# Shaping a nanobody against a heavy-metal-associated domain

The surface this nanobody covers is made of loops, a stretch of helix and neighbouring strand residues, mixing nonpolar side chains with acidic and other polar ones. It belongs to a bacterial heavy-metal-associated domain-containing protein. All structures and binding effects described here are predicted by computation, not measured.

Target sequence: MKKNLLILILFFSSVFSQDSNLEVEKDQLVVEVSGMVCAMCAFGIQEGLSELSFLNEKAYKDDGINIDLDTQMIYIPIDLSKKIDEWEAIQIINDAGYDTVAIYTNFDGNKIEKKTIPKLVG

Starting nanobody: QVQLQESGGGSVQAGGSLRLSCVASGSDFSKLSFDWYRQAPGKQRELVAGISSLGITGYGDFVKGRFTISRDNAKNTVYLQMDSLKPEDTAVYYCAAFPPRGPRPEDIYWGHGTQVTVSS

Backbone model:
Amino acid sequence: MKKNLLILILFFSSVFSQDSNLEVEKDQLVVEVSGMVCAMCAFGIQEGLSELSFLNEKAYKDDGINIDLDTQMIYIPIDLSKKIDEWEAIQIINDAGYDTVAIYTNFDGNKIEKKTIPKLVG
Amino acid sequence: QVQLQESGGGSVQAGGSLRLSCVASGSDFSKLSFDWYRQAPGKQRELVAGISSLGITGYGDFVKGRFTISRDNAKNTVYLQMDSLKPEDTAVYYCAAFPPRGPRPEDIYWGHGTQVTVSS
Repeated sequence: MKKNLLILILFFSSVFSQDSNLEVEKDQLVVEVSGMVCAMCAFGIQEGLSELSFLNEKAYKDDGINIDLDTQMIYIPIDLSKKIDEWEAIQIINDAGYDTVAIYTNFDGNKIEKKTIPKLVG
Repeated sequence: QVQLQESGGGSVQAGGSLRLSCVASGSDFSKLSFDWYRQAPGKQRELVAGISSLGITGYGDFVKGRFTISRDNAKNTVYLQMDSLKPEDTAVYYCAAFPPRGPRPEDIYWGHGTQVTVSS
């Protein structure tokens, strides 16, 4: 009689996702990342994201791109009159060296929608 | 204003251990995040480890489980436990303190650094 012992192994970050009271505005793109604990690294991400084709330039000038290192969230002000290419934002963050975990939007103003970003596991 | 004092640096043989301390004063320690950086001569400053105000940790790729960052809010101190040290770890190690939400370059306080030397 063979007994298969299945061990659940957590391979990635020791940080579990928090189910917080996340607020997402209609004109916001919120990106969840992992491993963003470095202050100087966050500055590089902000600089890259300031070049987004769909950035809300007025909101950016007023409030910038807010990064929360405790919740691992990036709050990007977007211009809804433009085409919102979420992959442009993901590319910039990945090029800065960080994994994207999820994207949150609220384009209708009625429901926060979450898109989990798949990763290739070898 | 935040003032940071690193200690615990020194010379050690390869395979040895050191524990660095960063004591912070002048602000509410429990609301700050901390990074350890290192810089060897002629090289760019690089992240070693970071710990958020909520205790979330992260490490530079080169650490590979050899270093552990921790914090003790009662003692206003951040630690870097450095095990299995290699000559490549020789550098000045800097503590940095900053607010975790919306940090700007001018919001970062830097320590003066402590030398770590690992001989083969």

Residues are numbered sequentially along each chain, without an antibody numbering scheme. At the outset, the nanobody's CDR1 and framework meet the target's Cys38, Ala39 and Met40. CDR2 gathers around the target's Asp70, while CDR3 runs along Ile67 to Asp70 and reaches the helix at Phe43. Each variant is made from the baseline, the best design so far, and compared with it.

## 1. I108V

According to the prediction, I108V makes the binder no better or worse at holding the target. Ile108 in CDR3 rests against the target's Phe43, and valine, one carbon smaller, does the same. Either branched nonpolar side chain seems adequate beside this ring. The baseline keeps isoleucine.

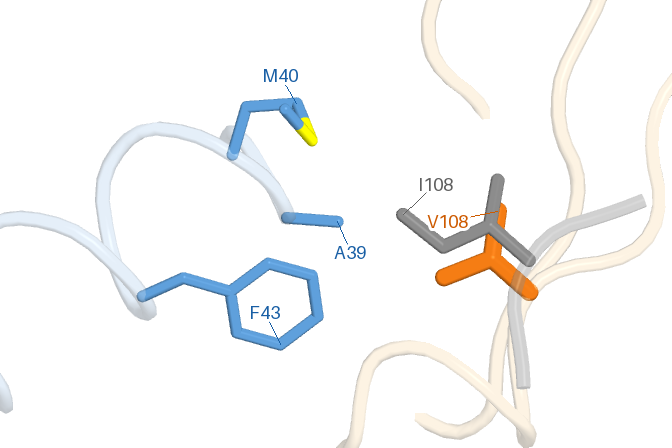
I108V near the target's Ala39, Met40 and Phe43, with the old side chain in gray, the new one in orange and target residues in blue. Here and below, any dashes link polar atoms that lie close in one sampled model; a bond that most other predictions lack is treated as absent in the text.

## 2. G102A

Following G102A, the modelled complex is equally stable. Gly102 in CDR3 forms a backbone-to-backbone hydrogen bond with the target's Ile67. Alanine preserves it, but the added methyl group finds no new partner. There appears to be room for a side chain, although this one brings no advantage and is not adopted.

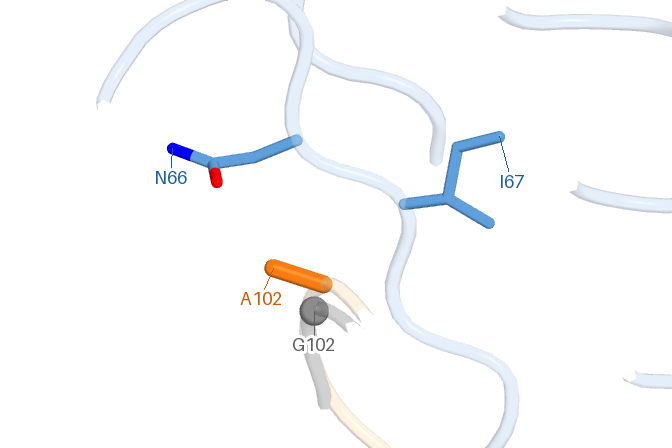
G102A beside the target's Asn66 and Ile67.

## 3. P105I

Benchmarked against the baseline, the P105I variant ranks lower for predicted binding. Pro105 in CDR3 lies against the target's Phe43; with isoleucine, the binder cannot be placed reliably on the target. Both residues are nonpolar, so the loss may reflect proline's shape or the way its ring restrains the loop. Proline stays.

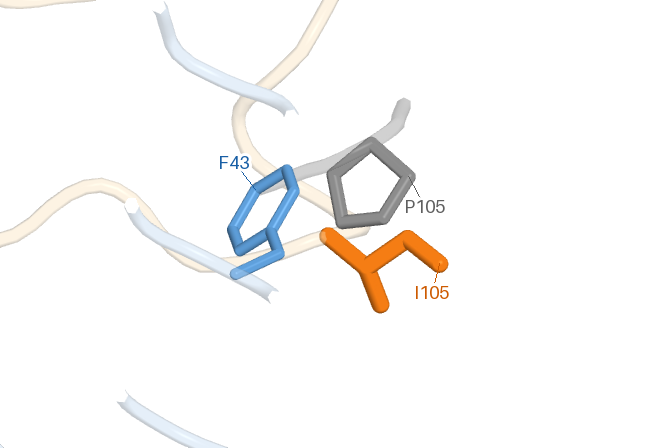
P105I beside the target's Phe43.

## 4. F98I

The F98I variant is expected to bind the target less strongly than the baseline. Phe98 in CDR3 touches both Ala39 and Leu69 of the target, linking the helix to an adjacent loop. The variant yields no trustworthy binding arrangement, so its contacts are unknown. Plausibly, isoleucine is too short to span what the broad aromatic ring covers, and Phe98 is retained.

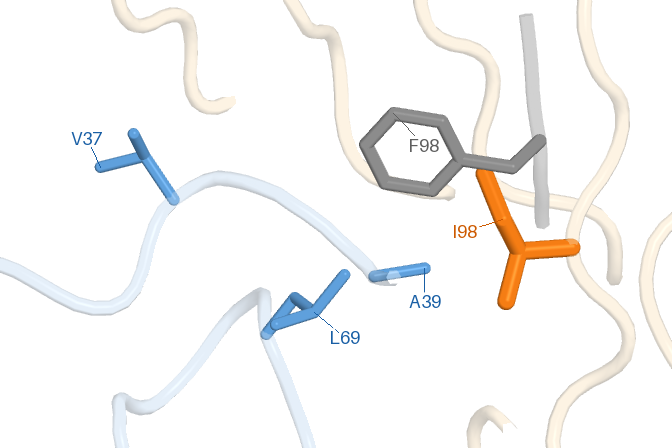
F98I with the target's Val37, Ala39 and Leu69.

## 5. G50N

With G50N, computed target binding is diminished. Gly50 in CDR2 only grazes the target's Val37, and asparagine leaves the binder's position uncertain. An amide may be too bulky or too polar here, since burying it against a nonpolar surface strips away water without supplying hydrogen-bond partners. The baseline is unchanged.

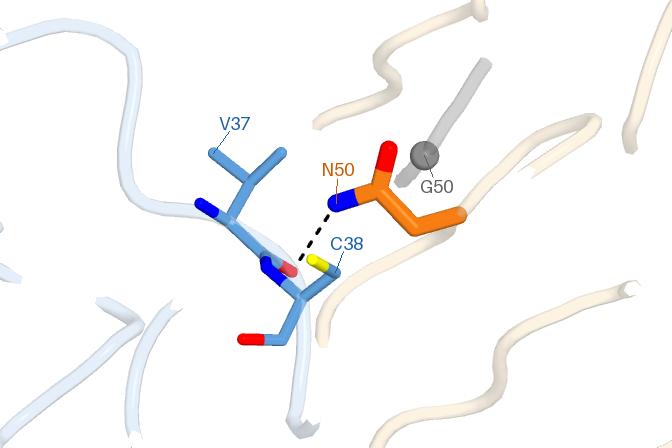
G50N near the target's Val37 and Cys38.

## 6. S52T

The prediction is that S52T makes the binder better at holding the target. Ser52 in CDR2 hydrogen-bonds to the target's Asp70. Threonine keeps that bond and adds packing against Val37 and Leu69, probably because it offers both a hydroxyl for the acid and a methyl for the nonpolar neighbours. Elsewhere, the binder's Ile56 shifts from the target's Asp70 to Gln72, and its Pro103 loses touch with Phe43. This variant becomes the baseline.

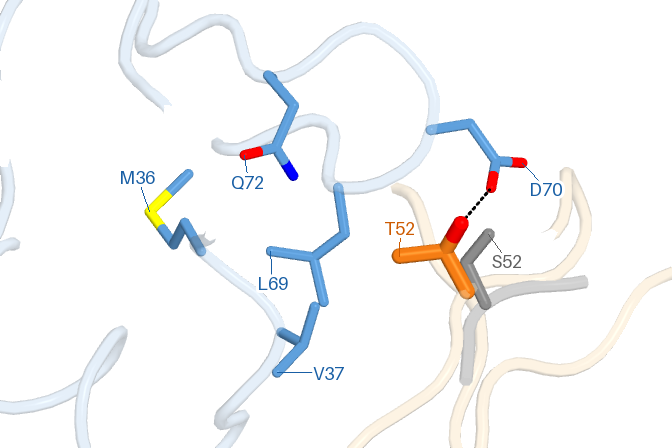
S52T among the target's Met36, Val37, Leu69, Asp70 and Gln72.

## 7. P100I

After P100I, the complex is predicted to be less stable. Pro100 in CDR3 makes a backbone hydrogen bond with the target's Leu69 and sits against Asp70, and isoleucine does both too. The binder's Asp35 and Phe98 gain contact with the target's Cys38 as Tyr37 loses it, and the binder's Ile56 returns to Asp70. These exchanges do not clearly explain the decline. The mutation is dropped.

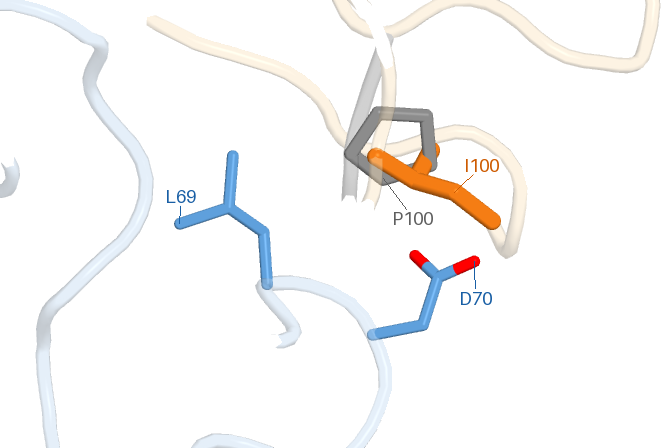
P100I beside the target's Leu69 and Asp70.

## 8. G102N

Set against the baseline, the G102N variant ranks higher for computed binding. In this baseline, Gly102 in CDR3 hydrogen-bonds through its backbone to the target's Asn66 and Ile67. Asparagine retains the backbone pairing with Ile67, while its side chain lies against Asn66 and hydrogen-bonds to both that residue and the Ile67 backbone. An amide can satisfy the polar groups along a strand, which may be why it helps where alanine did not. G102N joins S52T in the baseline.

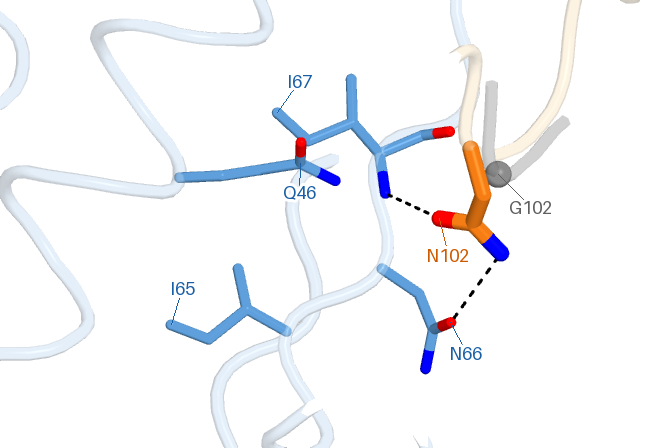
G102N with the target's Gln46, Ile65, Asn66 and Ile67.

## 9. P100I

When P100I is assessed with Asn102 in place, the variant is predicted to bind less strongly than the baseline. Isoleucine again reproduces proline's backbone bond to the target's Leu69 and its contact with Asp70. This time the binder's Trp110 loses contact with the target's Met40. With the local interactions intact, one possibility is that proline helps hold CDR3 in its binding shape. Pro100 remains.

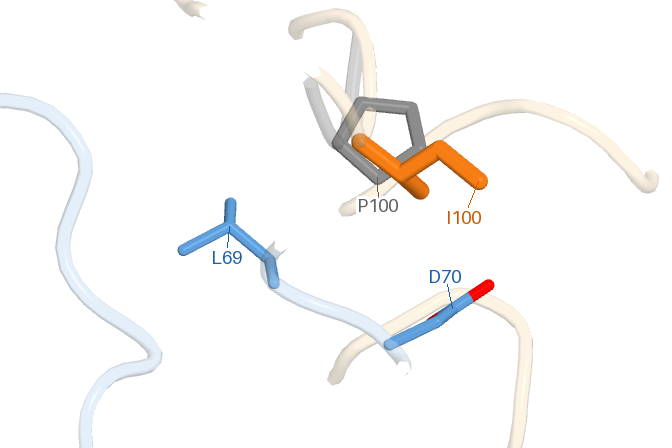
P100I next to the target's Leu69 and Asp70.

## 10. S53I

For mutant S53I, modelled target binding is weakened. Ser53 in CDR2 hydrogen-bonds to the target's Asp70 through both backbone and side chain, whereas isoleucine merely leans on it. The binder's Thr52 also loses its bond to Asp70, and its Ile108 parts from the target's Ala39. Trading hydrogen-bond donors for hydrocarbon probably leaves the carboxylate poorly satisfied. Serine is kept.

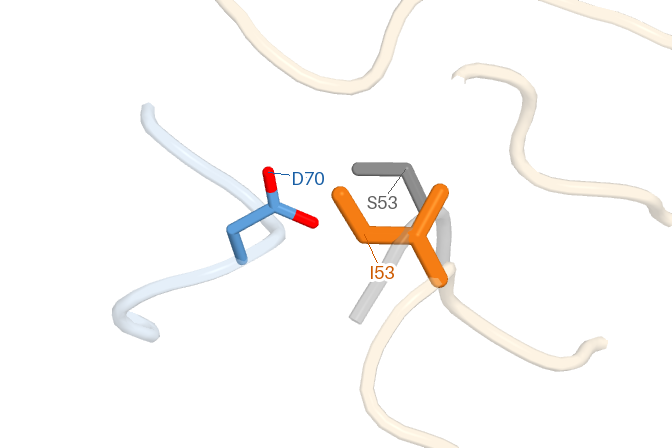
S53I beside the target's Asp70.

## 11. G50A/I51V/R101Q

According to the prediction, G50A/I51V/R101Q improves the binder's hold on the target. In CDR2, Ala50 settles against the target's Val37 and Cys38, where glycine hardly reached, while position 51 makes no consistent contact before or after. In CDR3, Gln101 rests against the target's Asp68, giving up arginine's salt bridge.

The binder's Ile56 also gains contact with the target's Val37, and Phe98 with Cys38. Meanwhile its Tyr37 leaves Cys38, and Asn102 loses the hydrogen bond to Asn66. A small methyl group plausibly fits the nonpolar spot that did not suit asparagine, but no single mutation can be credited. All three enter the baseline.

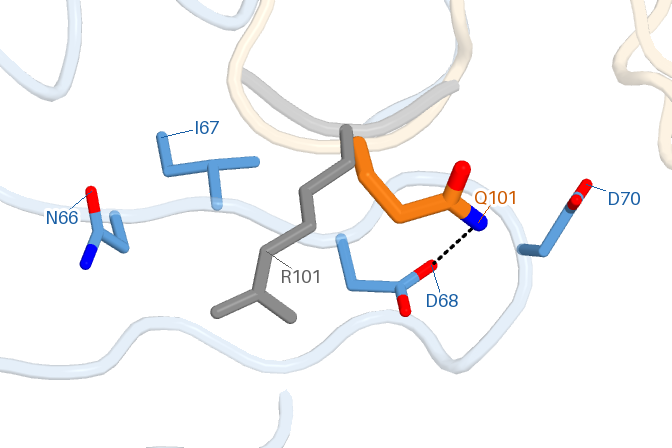
R101Q with the target's Asn66, Ile67, Asp68 and Asp70.

## 12. S53N/L54F/P100L

Following S53N/L54F/P100L, the computed complex is less stable. In CDR2, Asn53 keeps the backbone bond to the target's Asp70 but lacks serine's side-chain bond, while Phe54 bonds to and touches Asp70 as leucine did. In CDR3, Leu100 retains proline's contacts with Leu69 and Asp70.

The binder's Tyr37 loses its hydrogen bond to the target's Met40 backbone, Thr52 leaves Val37, and Gln101 leaves Asp68. The result agrees with earlier replacements of Ser53 and Pro100, though the contributions cannot be separated. None is carried forward.

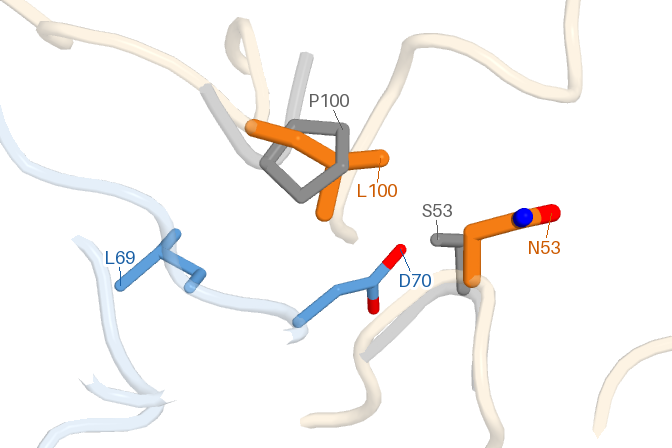
P100L and S53N near the target's Leu69 and Asp70.

## 13. D35K/T52I/F98M

Compared with the baseline, the D35K/T52I/F98M variant ranks far lower for predicted binding. In the baseline, Asp35 in CDR1 touches the target's Cys38 and hydrogen-bonds to the Ala39 backbone. Thr52 in CDR2 engages Val37, Leu69 and Asp70, and Phe98 in CDR3 covers Cys38, Ala39 and Leu69.

No dependable complex emerges for the variant. Lysine reverses a charge, isoleucine removes a hydroxyl and methionine replaces a rigid ring with a flexible chain, so any or all could be responsible. The baseline stands.

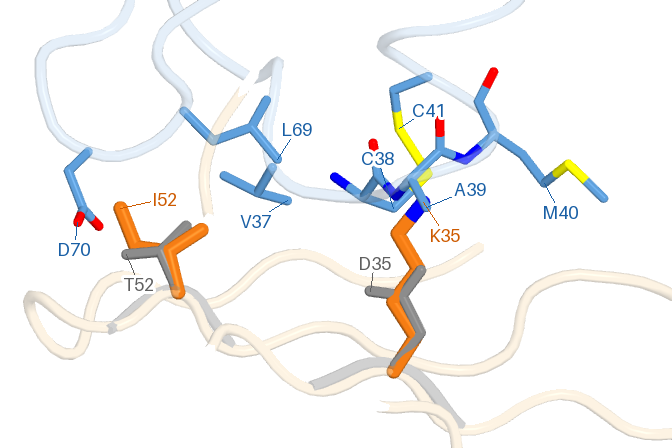
D35K and T52I, with the variant laid onto the earlier design's pose, near the target's Val37 to Cys41, Leu69 and Asp70.

## 14. P100I

Assessed on the present baseline, P100I gives a variant expected to bind less strongly. Isoleucine preserves the backbone bond to the target's Leu69 and the contact with Asp70, and even adds packing against Leu69. Next door in CDR3, however, Gln101 loses touch with the target's Asp68. The same decline on different baselines suggests that proline's influence on loop shape outweighs extra nonpolar contact, so it stays.

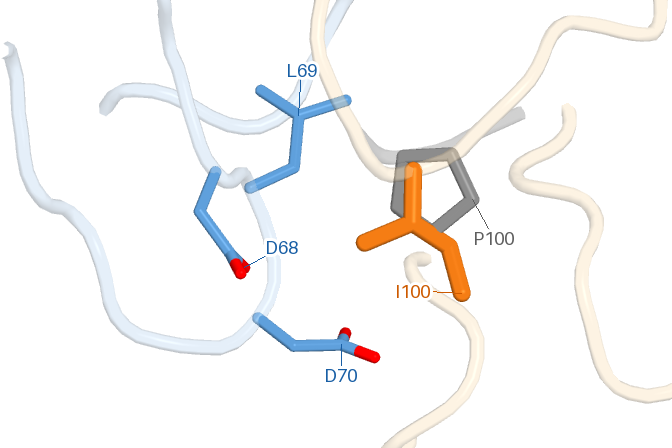
P100I alongside the target's Asp68, Leu69 and Asp70.

## 15. T57F

With T57F, predicted target binding is preserved. Thr57 in CDR2 only brushes the target's Val37, and the much larger phenylalanine engages it no further. The position seems too peripheral for added bulk to matter, and the baseline keeps threonine.

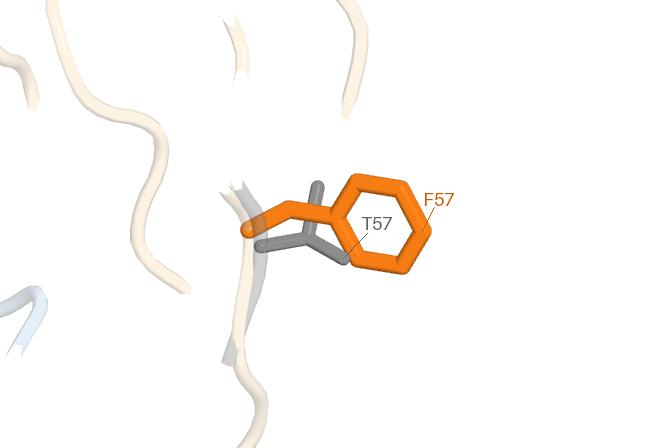
T57F, with no target residue close enough to be drawn.

## 16. T52N/L54N/R104S

The model indicates that T52N/L54N/R104S makes the binder worse at holding the target. In CDR2, Asn52 hydrogen-bonds to the target's Leu69 backbone and touches Asp70, but gives up threonine's bond to Asp70 and its packing on Val37 and Leu69. Asn54 still touches Asp70, now bonding to that residue's backbone, where leucine used its own backbone to bond to Asp70.

Position 104 in CDR3 is at the fringe of the target's Phe43 either way, and the binder's Ile56 loses Val37. Reduced nonpolar cover is a plausible cause, although the mutations are not tested separately. They are set aside.

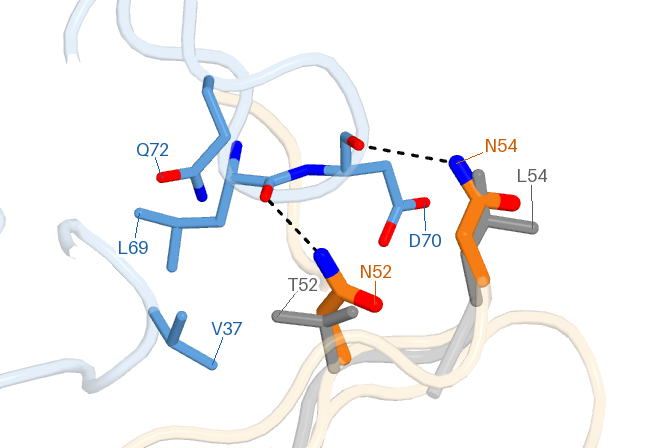
T52N and L54N near the target's Val37, Leu69, Asp70 and Gln72.

## What this target wants from a binder

The best design carries G50A/I51V/S52T/R101Q/G102N. It ranks far above the starting nanobody for predicted binding, with moderate confidence in the modelled interface.

Final nanobody: QVQLQESGGGSVQAGGSLRLSCVASGSDFSKLSFDWYRQAPGKQRELVAAVTSLGITGYGDFVKGRFTISRDNAKNTVYLQMDSLKPEDTAVYYCAAFPPQNPRPEDIYWGHGTQVTVSS

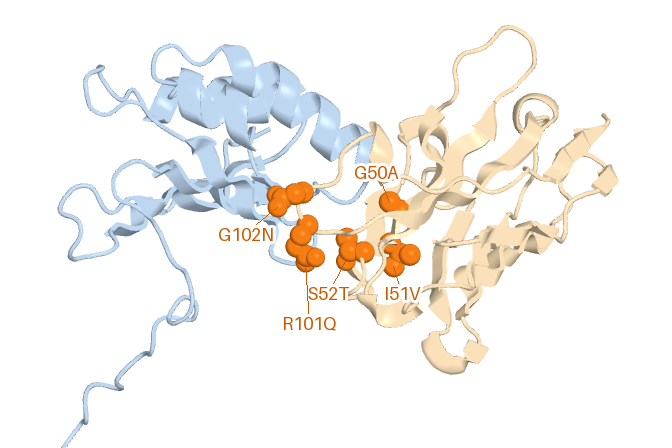
The whole final complex, with the target in pale blue, the binder in pale orange and side chains that differ from the start as orange spheres.

The predictions favor close nonpolar cover over the target's Val37, Cys38, Ala39 and Leu69. The binder supplies it with an aromatic ring at 98, threonine's methyl at 52 and a small residue at 50, although alanine there was only tested with other mutations. Leu47 and Ile56 add to this cover, while Asp35 and Tyr37 hydrogen-bond to the target's Ala39 and Met40 backbone.

Around the target's Asp70, the predictions favor small hydroxyl side chains, Thr52 and Ser53, supported by backbone hydrogen bonds. Along the strand at Asn66 and Ile67, they favor an amide at binder position 102, and the salt bridge from 101 to the target's Asp68 appears dispensable. CDR3 fares best with prolines at 100 and 105, while either isoleucine or valine at 108 serves against the target's Phe43.

The changes to avoid, by these predictions, are replacing those prolines with branched nonpolar residues, shrinking Phe98, putting asparagine at 50 and removing the hydroxyls that face Asp70.